# Fitting a minibinder to an AnsR family regulator

An arginine projects from a helix near the start of the target, a bacterial HTH-type transcriptional regulator of the AnsR family, with an aspartate one turn before it and another arginine one turn after. This charged stripe forms one side of the site for a 75-residue minibinder.

Target sequence: MFCDRLRACRIARNYTLQEMADAVDISLRTYQKYEGGSTFPDFSHLVKLADFLDISTDFLLERDDYLQSLGVSVDVSLKCPPRRPKSQKSRHSLRTQSAGNSAD

Starting binder: SMMMARAELSRIVRENPNATAEDFTDLALDIPDDRLRDRFINIYWDARKDGKITPDMSLRDAAAIVMELYEEAQQ

Predicted structure:
Amino acid sequence: MFCDRLRACRIARNYTLQEMADAVDISLRTYQKYEGGSTFPDFSHLVKLADFLDISTDFLLERDDYLQSLGVSVDVSLKCPPRRPKSQKSRHSLRTQSAGNSAD
Amino acid sequence: SMMMARAELSRIVRENPNATAEDFTDLALDIPDDRLRDRFINIYWDARKDGKITPDMSLRDAAAIVMELYEEAQQ
Repeated sequence: MFCDRLRACRIARNYTLQEMADAVDISLRTYQKYEGGSTFPDFSHLVKLADFLDISTDFLLERDDYLQSLGVSVDVSLKCPPRRPKSQKSRHSLRTQSAGNSAD
Repeated sequence: SMMMARAELSRIVRENPNATAEDFTDLALDIPDDRLRDRFINIYWDARKDGKITPDMSLRDAAAIVMELYEEAQQ
């Protein structure tokens, strides 16, 4: 279910309930209702949650067949897809630098 | 600590004598320790999925199951 995938992703990212609630600017009680399955986030909050967790909204919405049809690997044994390593690798192209001395 | 975990669950049960398991997560949000709160809520949902807790179960019985599972996980 959506709520189960949401909870699994939060746990896999080692976030607290409060950190998730803060990320989408809602109360702790409202966020817990998303994980409990009593309320669904609106479209705006769904996107914010997916972005914060660094996962596809299609994964959260259990659109595995669709994702697989696009050639996206969905490993059902994993409760939460890993973060996007390519973004981290492409961002970290250091040669040798002093981080504190640049205005970067 | 194990004593703090037991104390928080005992307080929730004592303050809500007519509540059921369905109320557990809302009441647990009042636990001041974020890690303990989140741990209890996760245990509660796992127990619901396993059928160890049902929504109509008394809050007291549900809290006892959560505490037992918390103790097992701390071993």

That arginine, target Arg7, meets Trp45 and Asp46 on the binder's third helix. From the same helix, Lys49 pairs with target Asp4, and Asp38 rests against target Thr16 and Leu17. The binder's second helix lays Thr25, Asp26 and Leu29 across the target patch of Leu28, Arg29 and Gln32. All structures and binding effects here are computed, so experiments might tell a different story.

## 1. N42D

N42D, on the binder's third helix, is predicted to improve binding greatly. Asn42 only grazes target Arg7 and Ile11. The aspartate forms salt bridges with target Arg7 and Arg10, adds a backbone hydrogen bond with Arg7 and settles against Ile11. Pairing with the arginines apparently outweighs repulsion from nearby target Glu35. This mutant becomes the running best.

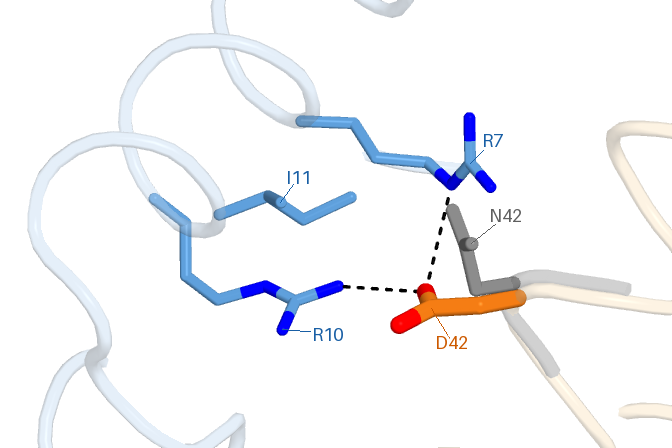
N42D, with the old side chain in gray, the new one in orange, and target Arg7, Arg10 and Ile11 in blue. Dashes in these pictures mark polar contacts in a single prediction; some don't hold up in repeat predictions, and the text doesn't count them.

## 2. D38S

One turn earlier, D38S scores above the running best. Serine keeps the aspartate's hydrogen bond to the backbone of target Leu17 and packs against Thr16 as well as Leu17. Binder Asp34 and Arg35 gain hydrogen bonds to target Thr16 and the Asn14 backbone, respectively. A smaller, neutral residue may let the helix sit closer to this loop. The change is kept.

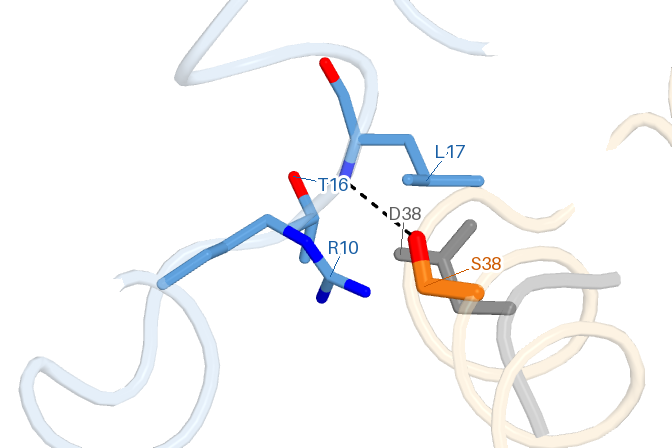
D38S beside target Arg10, Thr16 and Leu17.

## 3. R37Q

R37Q, also on the third helix, is computed to be favorable. Arg37 leans on target Leu28, whereas glutamine hardly reaches Leu17 or Leu28. Binder Arg35 gains packing against target Asn14, but binder Asp34 loses its hydrogen bond to target Thr16. These contacts do not readily explain the gain. Gln37 joins Asp42 and Ser38 in the running best.

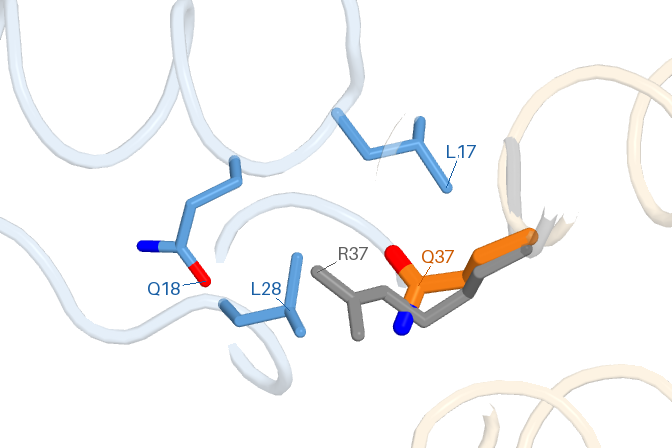
R37Q with target Leu17, Gln18 and Leu28.

## 4. D23E

D23E, on the second helix, scores about level with the running best. Neither acid makes a lasting contact with the target, so the added length seems to have nothing to reach. Asp23 stays.

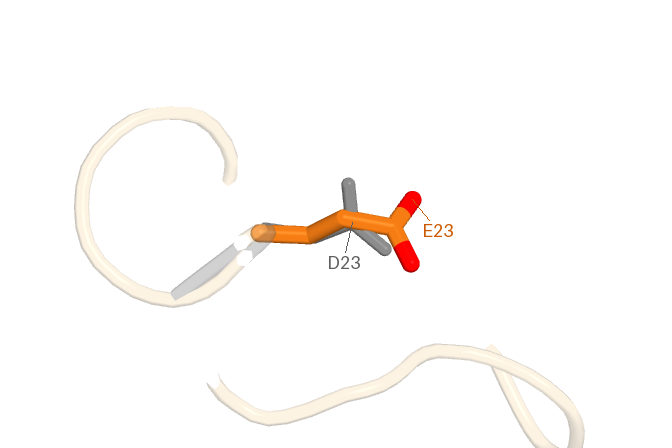
D23E, with no target residue close enough to draw.

## 5. R39E

The charge reversal R39E is predicted to leave binding much the same. This third-helix position has no stable target partner with either charge. Binder Arg35 loses its packing against target Asn14 and its salt bridge to Glu19, at no evident cost. Arg39 is retained.

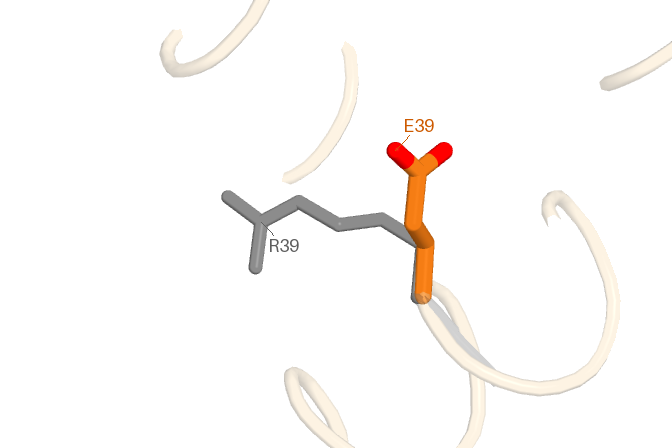
R39E, with no target residue within drawing range.

## 6. D50E

D50E is computed to be roughly neutral. Neither aspartate nor glutamate engages the target steadily from this point on the third helix, which probably accounts for the indifference. The running best is unchanged.

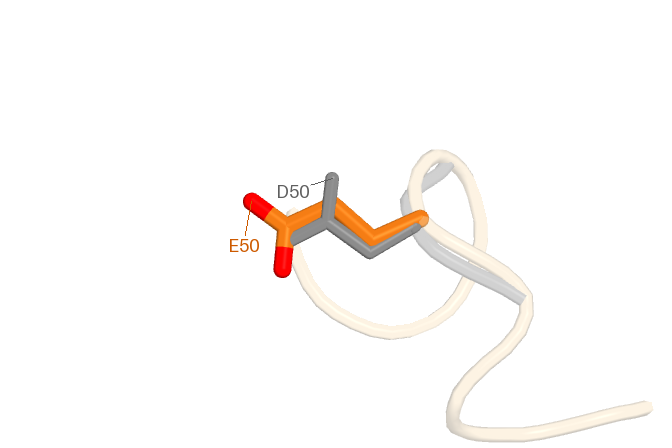
D50E, with the old binder laid onto the new pose and no target residue near enough to show.

## 7. D42E

D42E scores far below the running best. Glutamate still touches target Ile11, but the salt bridges to Arg7 and Arg10 and the backbone hydrogen bond disappear. Binder Asp46 also loses its bridge to target Arg7. Since the charge is unchanged, the extra methylene most likely misplaces the carboxylate. Asp42 stays.

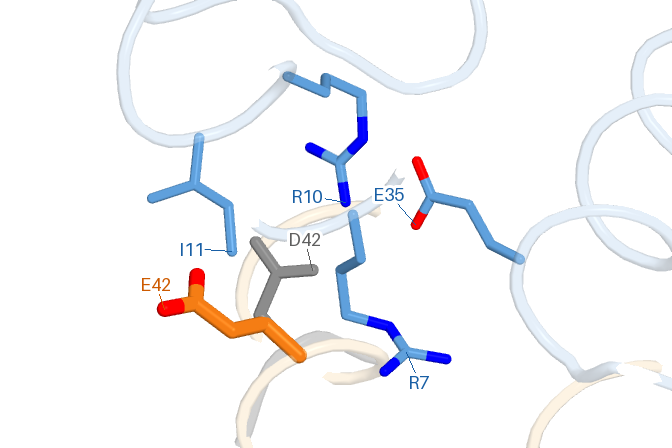
D42E among target Arg7, Arg10, Ile11 and Glu35.

## 8. K49H

With K49H, predicted binding hardly moves. Lys49, late in the third helix, forms a salt bridge with target Asp4 but lies near the positive Arg7. Histidine hydrogen-bonds to Asp4 instead, so lost attraction and relieved repulsion may cancel. The change is not adopted.

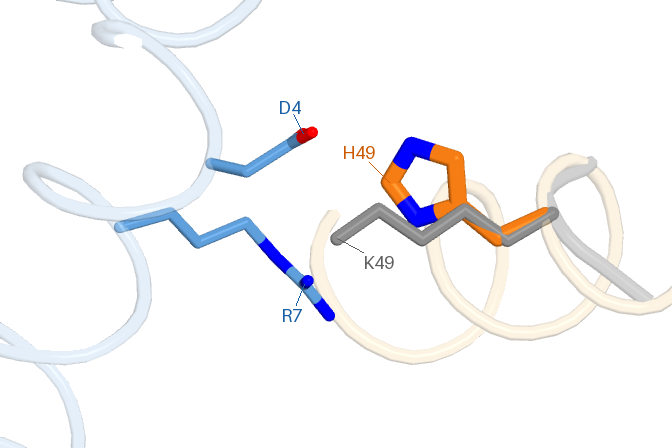
K49H next to target Asp4 and Arg7.

## 9. Q37L

Q37L is predicted to impair binding severely. Gln37 only brushes target Leu17 and Leu28, and leucine might seem a natural partner for them, yet the mutant cannot be placed reliably on the target. Both arginine and glutamine allow a defined complex, hinting at a preference for polarity, though no contacts show why. Gln37 is kept.

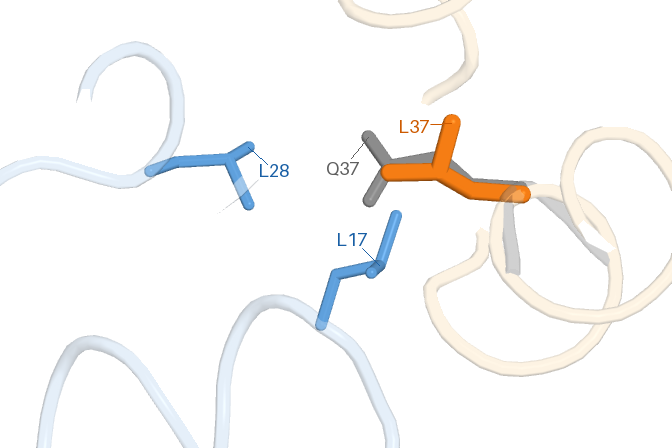
Q37L laid onto the earlier design's pose, near target Leu17 and Leu28.

## 10. W45I

The W45I mutant scores on a par with the running best. Trp45 spans target Arg7 and Gly36, while the smaller isoleucine reaches only Arg7. New contacts may compensate: binder Asp26 and Asp30 gain a backbone hydrogen bond and a salt bridge, respectively, with target Arg29, and binder Asp42 packs against target Arg7. Trp45 remains.

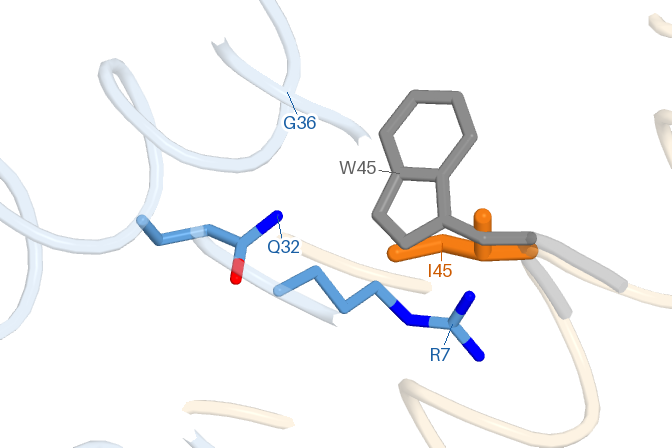
W45I with target Arg7, Gln32 and Gly36.

## 11. L29F

On the second helix, L29F is computed to be unfavorable. Phenylalanine covers target Leu28, Arg29 and Gln32, just as leucine does. The losses appear on the third helix, where binder Trp45 leaves target Arg7 and Gly36, and binder Asp42 shifts its packing from target Ile11 to Arg7. The larger ring may tilt the whole binder. Leu29 stays.

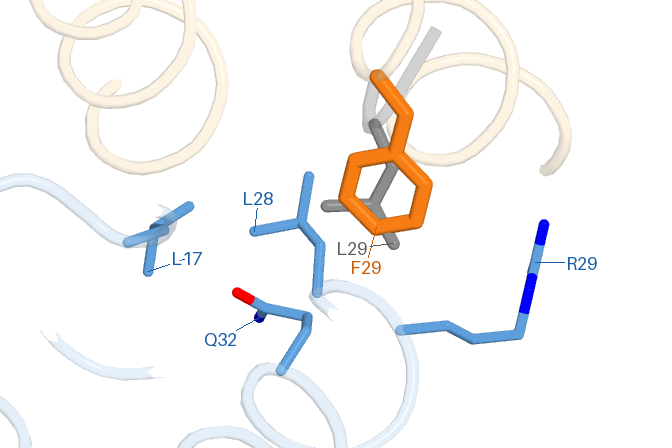
L29F against target Leu17, Leu28, Arg29 and Gln32.

## 12. I41N

I41N makes little difference to predicted binding. Asparagine preserves this third-helix contact with target Leu17 and adds a hydrogen bond to Glu35, while binder Thr25 gains one to target Gln32. In exchange, binder Asp42 and Asp46 lose their salt bridges to target Arg7, and Asp42 its backbone hydrogen bond. Gains and losses seem to balance, and Ile41 is retained.

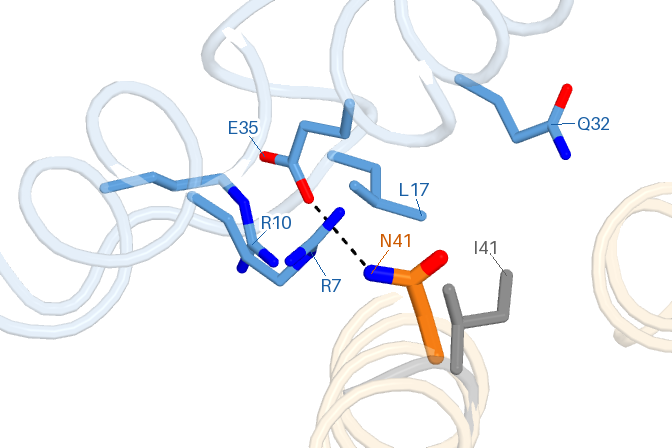
I41N surrounded by target Arg7, Arg10, Leu17, Gln32 and Glu35.

## 13. L29D

L29D is computed to be strongly unfavorable. Aspartate touches target Leu28 and hydrogen-bonds to Gln32, but gives up leucine's packing against Arg29 and Gln32 and forms no salt bridge with that arginine. Binder Thr25 and Trp45 lose their packing too. The patch appears to need nonpolar cover, which even the stems of arginine and glutamine can use. The change is dropped.

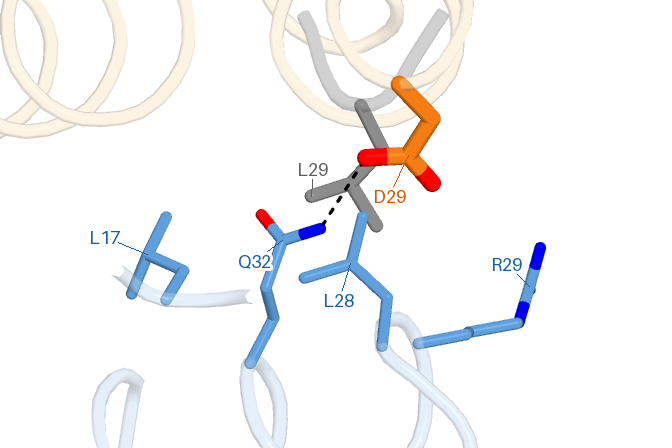
L29D facing target Leu17, Leu28, Arg29 and Gln32.

## 14. L29W

At the same position, L29W scores far below the running best. Where leucine nestles against target Leu28, Arg29 and Gln32, tryptophan yields no trustworthy arrangement of the complex. Taken with phenylalanine, this suggests a penalty that grows with bulk, while aspartate points to a separate need for hydrophobicity. Leu29 is kept.

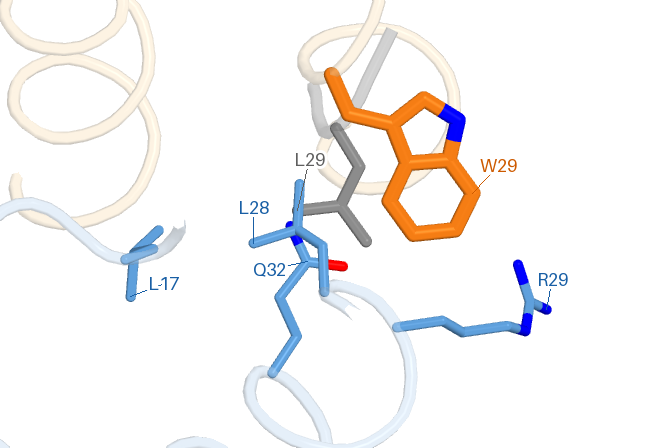
L29W with target Leu17, Leu28, Arg29 and Gln32.

## 15. S38Y

S38Y is predicted to impair binding sharply. Ser38 tucks against target Thr16 and hydrogen-bonds to the Leu17 backbone, whereas the mutant's placement is too uncertain for its contacts to be read. A spot that accepts aspartate and prefers serine plausibly has no room for an aromatic ring. Ser38 stays.

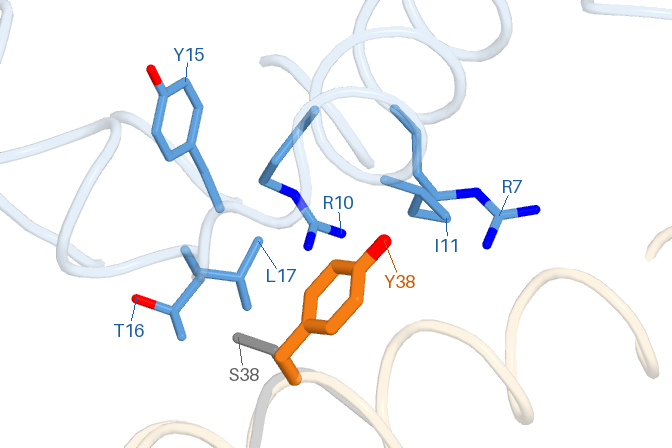
S38Y laid onto the earlier design's pose, with target Arg7, Arg10, Ile11, Tyr15, Thr16 and Leu17.

## 16. R35K

R35K scores about the same as the running best. Early in the third helix, Arg35 hydrogen-bonds to target Asn14, packs against Asn14 and Thr16, and forms a salt bridge with Glu19. Lysine merely skims Thr16, and binder Asp42 loses its backbone hydrogen bond with target Arg7. The contacts of binder Arg35 apparently add little, perhaps because water competes for them. The change is not carried forward.

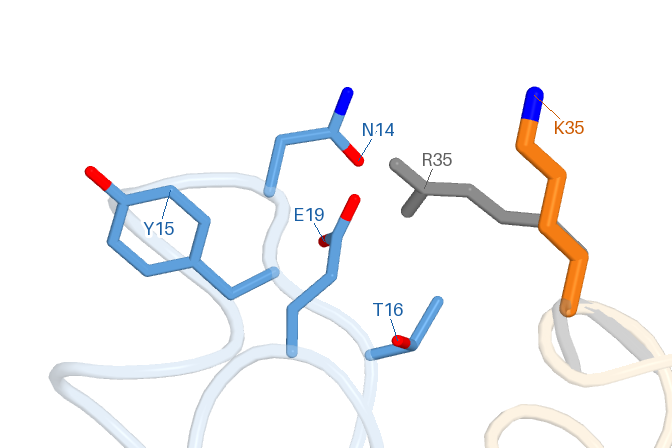
R35K beside target Asn14, Tyr15, Thr16 and Glu19.

## The resulting design

The best design overall carries N42D, D38S and R37Q. It scores far above the starting binder, and its interface is predicted with confidence.

Final binder: SMMMARAELSRIVRENPNATAEDFTDLALDIPDDRLQSRFIDIYWDARKDGKITPDMSLRDAAAIVMELYEEAQQ

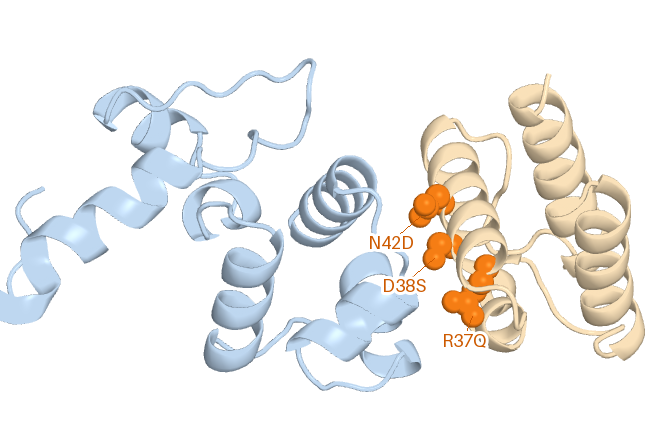
The whole final complex, with the target pale blue, the binder pale orange and the side chains changed by N42D, D38S and R37Q as orange spheres.

## What this target wants from a binder

The predictions favor a short acid at binder position 42, facing target Arg7 and Arg10: aspartate does far better than asparagine or glutamate. They favor a small hydrogen-bonding residue, serine, at binder position 38 beside the target's Leu17 backbone, and a medium aliphatic one, leucine, at position 29 over target Leu28, Arg29 and Gln32. At binder position 37, glutamine is the best residue tried, despite making almost no contact.

Binder positions 35, 41, 45 and 49 touch the target but each tolerates a replacement, and the changes off the interface at 23, 39 and 50 gain nothing. For predicted binding, the things to avoid are a longer acid at 42, tyrosine at 38, leucine at 37, and aromatic bulk or a negative charge at 29.